The target was a DUF4087 domain-containing protein from Nioella, possibly a single domain of it.

Target sequence: MTRIMLIALVAALPGAAMAETRCGWFTNPTPANVFLDDADGGWTLSAQGRGGVPGFDDAWASEGSPQEWVMMSPAGYGYGCACVEGDFDPVGSQEVREVRRYWHRPLAACAEDPALEERDLVPMWEGE

Starting minibinder sequence: MTEAELYDYLERIIEDLQRQYEEVAGKSEGGDAETARALADMLKTIADTTAMLKAVRDSDELSERARAQYVQFIGWDIDFVRAQLAALRARQ

The predicted pose of the binder on its target:
Amino acid sequence: MTRIMLIALVAALPGAAMAETRCGWFTNPTPANVFLDDADGGWTLSAQGRGGVPGFDDAWASEGSPQEWVMMSPAGYGYGCACVEGDFDPVGSQEVREVRRYWHRPLAACAEDPALEERDLVPMWEGE
Amino acid sequence: MTEAELYDYLERIIEDLQRQYEEVAGKSEGGDAETARALADMLKTIADTTAMLKAVRDSDELSERARAQYVQFIGWDIDFVRAQLAALRARQ
């Protein structure tokens, strides 16, 4: 009995607040829609009408423009490879409660990762 | 429905949304900051969706899967603009 109460107290300190890092395809296909697609599936970072999840807009703006980005639109929508550090709900919900950090990765980091689905969106002007 | 018929259909929807936007924007002159943001977001979305549709229509290098993905994205933008128009009209 006493050990269960001690375990509950300890569990509230070390494990409950840890941020998680997830890496995968970072896609902005339309205004305000932004997703991270990692080995566990799709995570919504921003949605039209709702906006960015807490911390995402600041983290994205702070990192700035990626050097490796596949453009799908004359307006600059497209995808790249990235990592996100934040508070992810359990995999079944695919919700993100908070973003703490966002950073770009080379496209190869996602393209060569066997756990990620192949990205097959063709860039409009690069395909000429 | 053929691809050409689908693209013509989407173009007519977007053109109608542009006309509805102009009507609502004209009635919303001097609105609050929330209204101004909604109008700006719709205008940007209509412009960017129009550009995406043109790029899809003009491309001869897209796979059927890629075209379907772009059509899905255009559909999300159309739905968003419709929802924003409805919300603004309800406030007027």
């Amino acid at each position: 009995m006493t050990r269960i109460m001690l375990i509950a107290l300890v569990a509230a300190l070390p494990g409950a607040a840890m941020a998680e890092t997830r890496c995968g395809w970072f896609t902005n296909p339309t205004p305000a829609n932004v997703f991270l697609d990692d080995a566990d599936g799709g995570w919504t970072l921003s949605a039209q009408g709702r906006g960015g999840v807490p911390g995402f807009d600041d983290a994205w703006a702070s990192e700035g423009s990626p050097q490796e980005w596949v453009m799908m639109s004359p307006a600059g929508y497209g995808y790249g490879c990235a990592c996100v550090e934040g508070d992810f709900d359990p995999v079944g919900s695919q919700e993100v409660r908070e973003v703490r950090r966002y950073w770009h990765r080379p496209l190869a980091a996602c393209a060569e990762d066997p756990a990620l689905e192949e990205r097959d969106l063709v860039p409009m002007w690069e395909g000429e | 429905m053929t691809e050409a018929e689908l693209y013509d259909y989407l173009e007519r929807i977007i053109e109608d949304l542009q006309r509805q936007y102009e009507e609502v924007a004209g009635k919303s002159e001097g609105g609050d900051a929330e209204t101004a943001r909604a109008l700006a977001d719709m205008l940007k979305t209509i412009a960017d969706t129009t550009a995406m549709l043109k790029a899809v229509r003009d491309s001869d290098e897209l796979s059927e899967r890629a075209r379907a993905q772009y059509v899905q994205f255009i559909g999300w933008d159309i739905d968003f603009v419709r929802a924003q128009l409805a919300a603004l009209r309800a406030r007027q």

All structures and outcomes described here were computed rather than measured, with each predicted complex scored at its binding interface.

## Variant 1: position 55

Replacing A with K at position 55, in the binder's second helix, was predicted to strengthen binding greatly. The alanine had rested against target M124. The longer lysine hydrogen-bonded to the backbone of M124 and lay against target W125, probably benefiting from a side chain that combines a hydrocarbon stem with a hydrogen-bond donor at its tip.

The whole binder also shifted, so the gain may not have been purely local. Binder D41 and K44 reached target P31 and A75, respectively, binder D48 moved its hydrogen bond from target Y77 to S73, and binder V56 left target M124. This variant became the current lead.

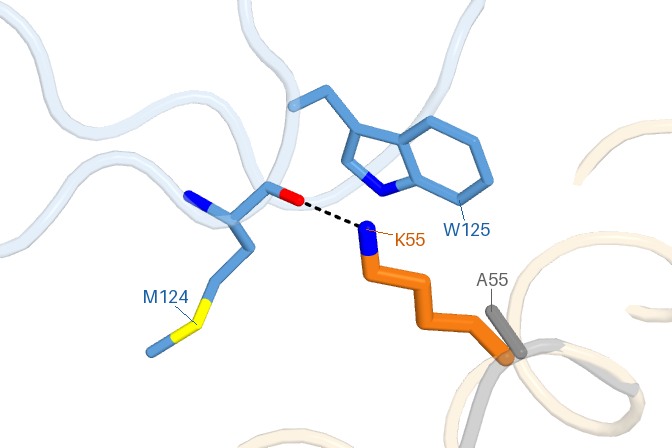
A to K at position 55, with the old binder laid onto the new pose, the old side chain in gray, the new one in orange, and target M124 and W125 in blue. Dashes in these pictures mark polar contacts in a single prediction; the text counts only contacts that most of the models share.

## Variant 2: position 76

W to N at position 76, in the binder's third helix, was far inferior to the current lead by the score. The tryptophan had covered target T27 and P29, and with asparagine the binder could no longer be placed reliably on the target. Aromatic rings pair well with proline, and a small polar amide probably could not supply the same broad surface. W76 was kept.

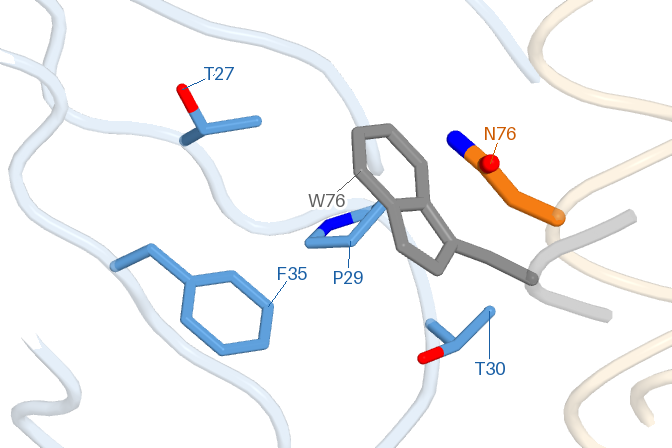
W to N at position 76, shown with target T27, P29, T30 and F35.

## Variant 3: positions 63 and 65

This variant combined S to Y at position 63, in a binder loop, with R to N at position 65, in the third helix. The pair was expected to hurt binding severely. In the current lead, S63 hydrogen-bonded to target D120, while R65 lay along target E118, R119 and D120 and formed a salt bridge with E118.

The variant gave no dependable model of the complex. Removing polar partners for this acidic target loop was a plausible cause, although the cost could not be assigned to either replacement. Neither was carried forward.

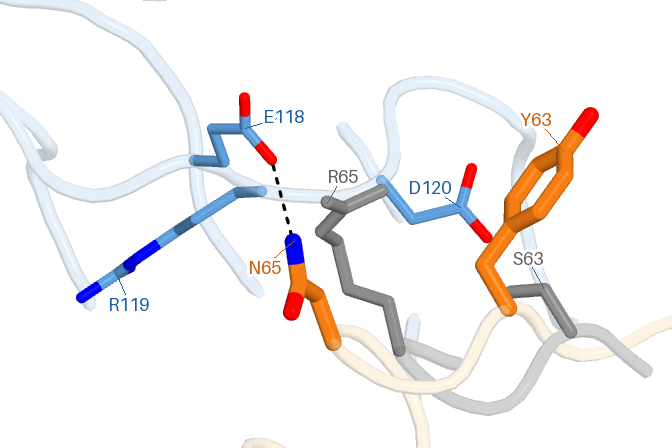
S to Y at position 63 and R to N at position 65, near target E118, R119 and D120.

## Variant 4: positions 41 and 77

D to E at position 41, in the second helix, came with D to S at position 77, in the third. By the score, the result was superior to the current lead. Glutamate sat against target P31 as aspartate had, and binder position 77 only grazed target P29 and T30 before and after. Elsewhere, binder K44 lost its packing against target A75.

These contacts did not explain the gain or show which replacement was responsible. Both joined K55 in the current lead.

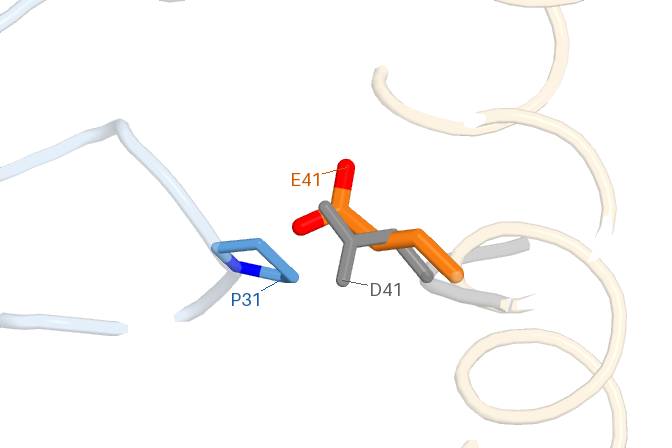
D to E at position 41, beside target P31.

## Variant 5: positions 73 and 77

Two replacements in the third helix, F to I at position 73 and S to N at position 77, were together predicted to weaken binding sharply. The phenylalanine had spanned target T27, P29, M72, G78 and Y79, whereas isoleucine reached only P29 and M72. Binder D48 also stopped packing against target A75, and binder Y70 lost a hydrogen bond to target W125.

The new asparagine did hydrogen-bond to the backbone of target P29, but this apparently could not offset the losses. The current lead was unchanged.

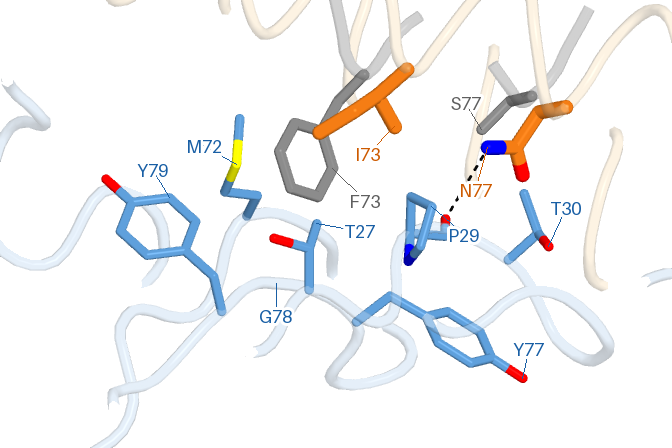
F to I at position 73 and S to N at position 77, with target T27, P29, T30, M72, Y77, G78 and Y79.

## Variant 6: position 73

On its own, F to I at position 73 was far inferior by the score. Isoleucine again held on to target P29 and M72 while giving up T27, G78 and Y79. This replacement was therefore enough to cause a large predicted loss without any change at position 77.

Both side chains are hydrophobic, so shape was the likely difference: a flat ring could extend across target strand residues that a shorter, branched side chain missed. F73 stayed.

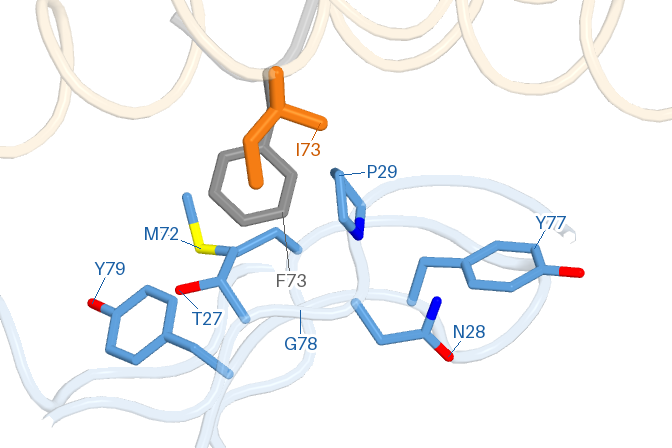
F to I at position 73, among target T27, N28, P29, M72, Y77, G78 and Y79.

## Variant 7: positions 41 and 65

Pairing E to M at position 41 with R to E at position 65 was expected to hurt binding. Methionine preserved the contact with target P31. At binder position 65, however, the salt bridge to target E118 gave way to a negative charge close to that same acidic residue. Repulsion was the likeliest explanation, though a contribution from methionine could not be excluded. The variant was set aside.

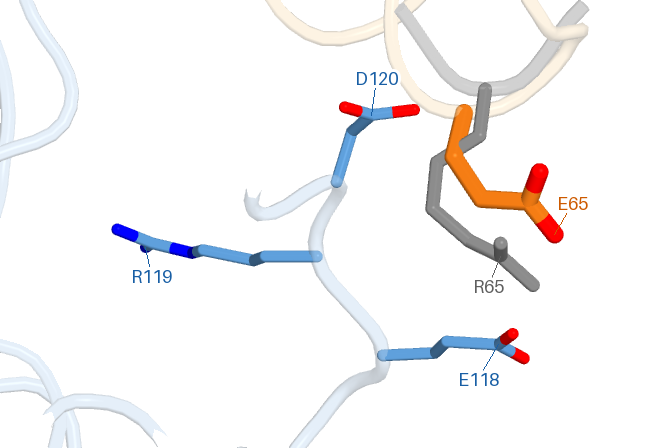
R to E at position 65, with target E118, R119 and D120.

## Variant 8: position 80

Much weaker binding was predicted for F to N at position 80, in the third helix. The phenylalanine had nestled against target T30, P31 and Q48, with its backbone hydrogen-bonded to Q48. Asparagine retained the contacts with T30 and Q48 and added a side-chain hydrogen bond to Q48, but lost P31.

The ring's cover over the proline seemed to matter more than the added bond, perhaps because polar groups must give up bonds to water before pairing with each other. The current lead kept F80.

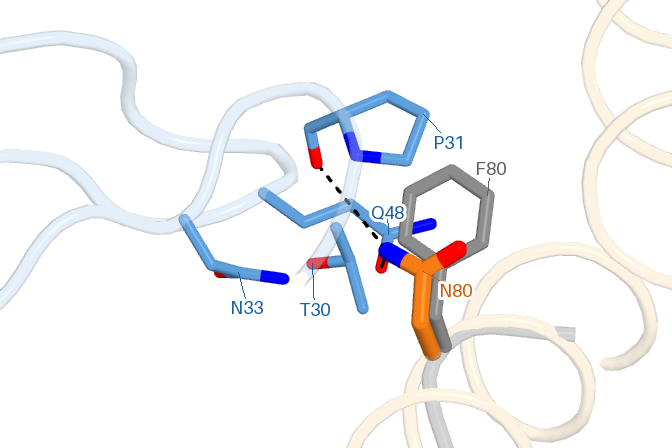
F to N at position 80, with target T30, P31, N33 and Q48.

## Variant 9: position 44

K to R at position 44, in the second helix, left the score essentially unchanged. The lysine had only brushed target A75, and arginine found no consistent partner on the target. Exchanging one positive side chain for another at the rim of the interface appeared to matter little, and K44 remained.

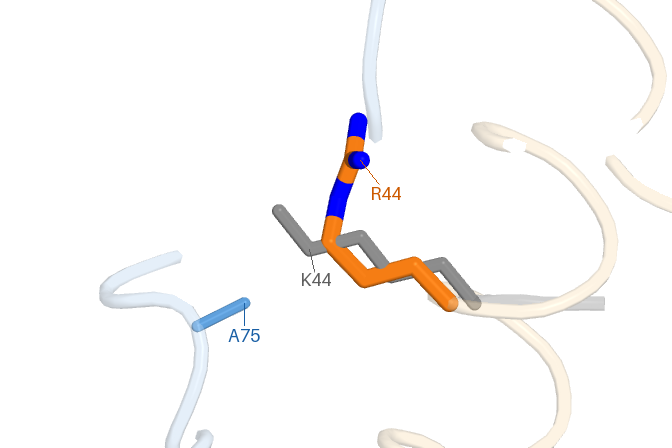
K to R at position 44, shown with target A75.

## Variant 10: positions 41 and 65

With E to L at position 41 and R to Y at position 65, the binder was inferior to the current lead by the score. Leucine still touched target P31. Tyrosine leaned on target E118 and hydrogen-bonded to it, but lacked the arginine's salt bridge and its reach to target R119 and D120.

As in variants 3 and 7, the result suggested that this loop favored a long, positive side chain, although R65 was changed alongside another residue in each case. Neither replacement was retained.

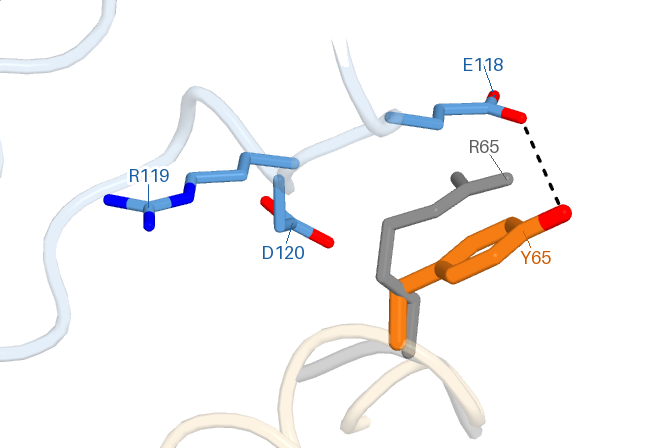
R to Y at position 65, beside target E118, R119 and D120.

## Variant 11: positions 52 and 80

M to L at position 52, in the second helix, together with F to N at position 80, was expected to hurt binding badly. Binder M52 had lain against target M72 and S73, and binder F80 against target T30, P31 and Q48. The variant's placement was too uncertain for new contacts to be read.

Because the asparagine alone had been very costly in variant 8, this result said little about leucine at position 52. The current lead stood.

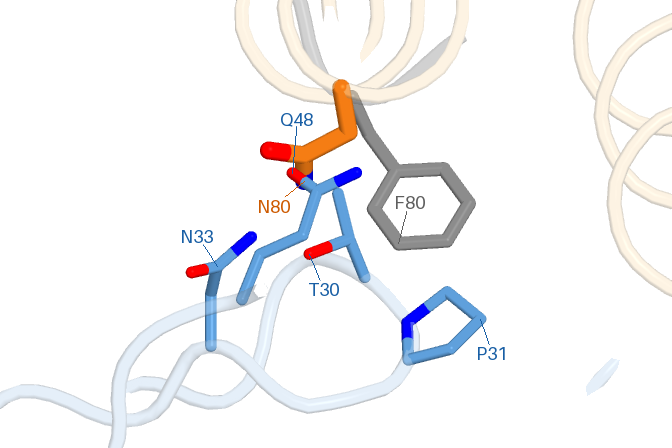
F to N at position 80, with the variant laid onto the earlier design's pose near target T30, P31, N33 and Q48.

## Variant 12: position 80

F to Y at position 80 was about level with the current lead by the score. Tyrosine reproduced the packing against target T30, P31 and Q48, along with the hydrogen bond from the binder backbone to Q48. This fitted the idea that the aromatic ring was the useful feature, with the hydroxyl adding no evident interaction. The replacement was not adopted.

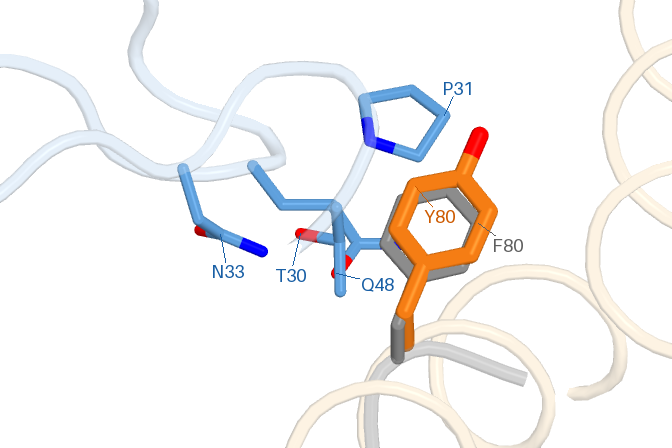
F to Y at position 80, near target T30, P31, N33 and Q48.

## Variant 13: position 80

Changing F to Q at position 80 was predicted to weaken binding greatly. Glutamine left target T30, P31 and Q48, forfeiting the backbone hydrogen bond, and settled against target N33. Binder Q84 picked up contact with target Q48, while binder D48 lost its packing on target A75.

Although longer than asparagine, glutamine seemed no more able to stand in for a ring. F80 was again retained.

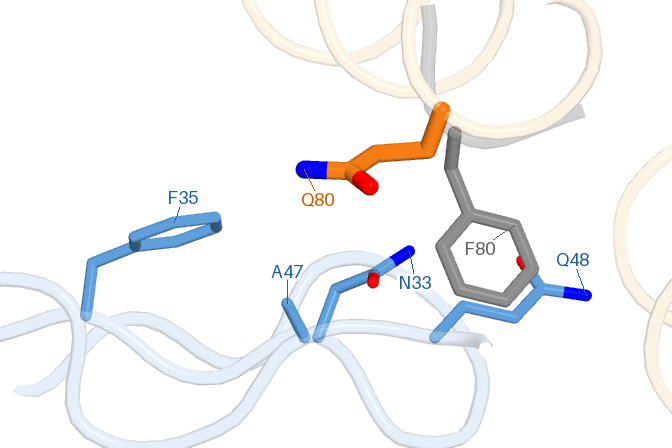
F to Q at position 80, with the old binder laid onto the new pose and target N33, F35, A47 and Q48 drawn.

## Variant 14: positions 48 and 83

D to H at position 48, in the second helix, and A to S at position 83, in the third, gave a variant that was inferior by the score. The aspartate had hydrogen-bonded to target S73 and the backbone of A75. Histidine rested against target P74 and A75 without those bonds. Binder position 83 barely reached target Q48 with either residue.

Binder K55 gained packing on target M124, but binder A51 and M52 lost theirs on target P74 and M72, respectively. A compact hydrogen-bond acceptor probably suited this loop better than a bulkier ring, though the histidine was not tested alone. Both replacements were dropped.

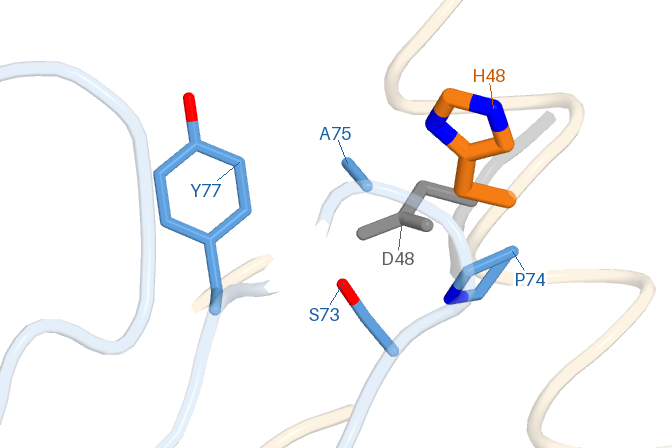
D to H at position 48, with target S73, P74, A75 and Y77.

## Variant 15: positions 51 and 55

In the second helix, A to V at position 51 plus K to Y at position 55 was expected to hurt binding severely. In the current lead, A51 fitted against target P74, while K55 hydrogen-bonded to the backbone of target M124, lay on W125 and formed a salt bridge with E128.

No trustworthy bound arrangement emerged for the variant. Valine may have crowded the proline, or tyrosine may have failed to replace the flexible, charged lysine. The two effects could not be separated, and neither replacement was kept.

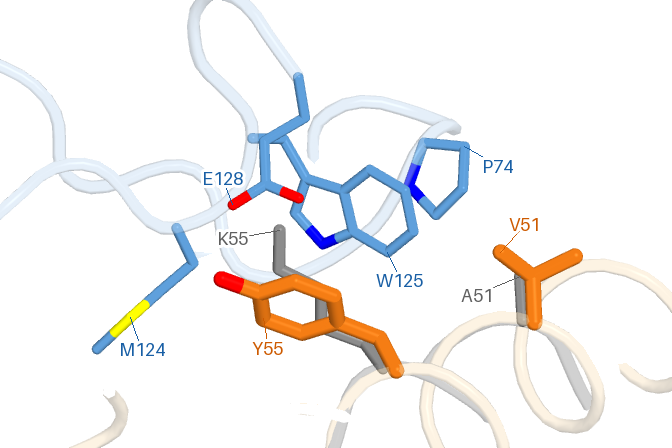
A to V at position 51 and K to Y at position 55, with the variant laid onto the earlier design's pose beside target P74, M124, W125 and E128.

## Variant 16: positions 70 and 80

Y to I at position 70 and F to W at position 80, both in the third helix, were together predicted to strengthen binding. Isoleucine gave up the tyrosine's hydrogen bonds to target W125 and the backbone of M72, but kept the packing against target M72 and M124 and extended it to W125. Binder M52 also gained contact with target W125, and binder K55 and L62 gained packing against target M124.

Tryptophan preserved the phenylalanine's interactions with target T30, P31 and Q48 and added a hydrogen bond to the backbone of P31, which its ring NH can donate. The benefit could have come from this bond, from fuller hydrophobic packing around position 70, or from both. The pair entered the current lead.

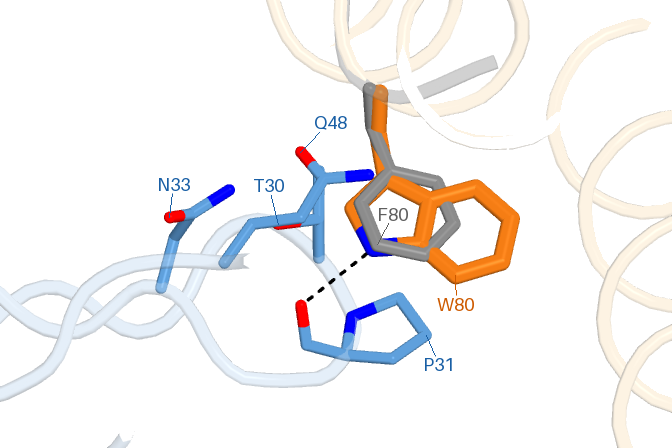
F to W at position 80, with target T30, P31, N33 and Q48.

## What the predictions favored

Variant 16 was the best design overall, far superior to the start by the score. It carried D to E at position 41, A to K at position 55, Y to I at position 70, D to S at position 77 and F to W at position 80.

Final minibinder sequence: MTEAELYDYLERIIEDLQRQYEEVAGKSEGGDAETARALAEMLKTIADTTAMLKKVRDSDELSERARAQIVQFIGWSIDWVRAQLAALRARQ

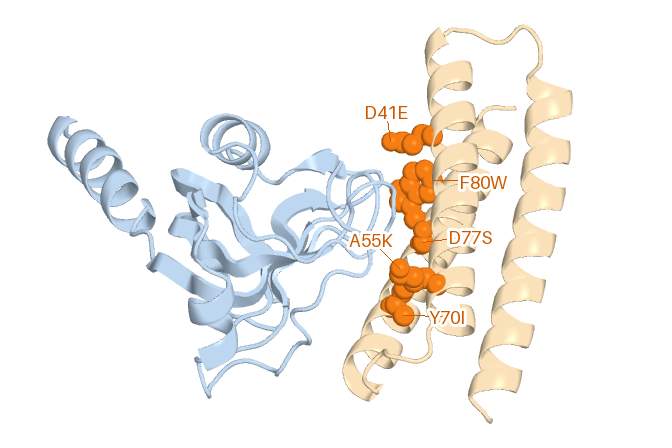
The whole final complex, with the target in pale blue, the binder in pale orange and the side chains that differ from the start as orange spheres.

The predictions favored a row of aromatic side chains on the binder's third helix: F73 across target T27, P29, M72, G78 and Y79, W76 over target T27 and P29, and a ring at position 80 against target T30, P31 and Q48. Phenylalanine and tyrosine served about equally at position 80. Tryptophan there was favored in combination with hydrophobic I70, which faced target M72, M124 and W125.

Around this row, the favored polar residues matched the target's loops. The clearest was binder K55, reaching target W125 and the backbone of M124. Paired replacements also supported a small acceptor at binder position 48 for target S73 and A75, and arginine at position 65 for target E118. Binder A51, M52 and S63 made supporting contacts whose individual worth remained untested, while position 44 accepted lysine or arginine.

The predictions argued against replacing the rings at binder positions 73, 76 and 80 with smaller, nonaromatic side chains, even in exchange for a hydrogen bond, and against placing a negative charge beside target E118.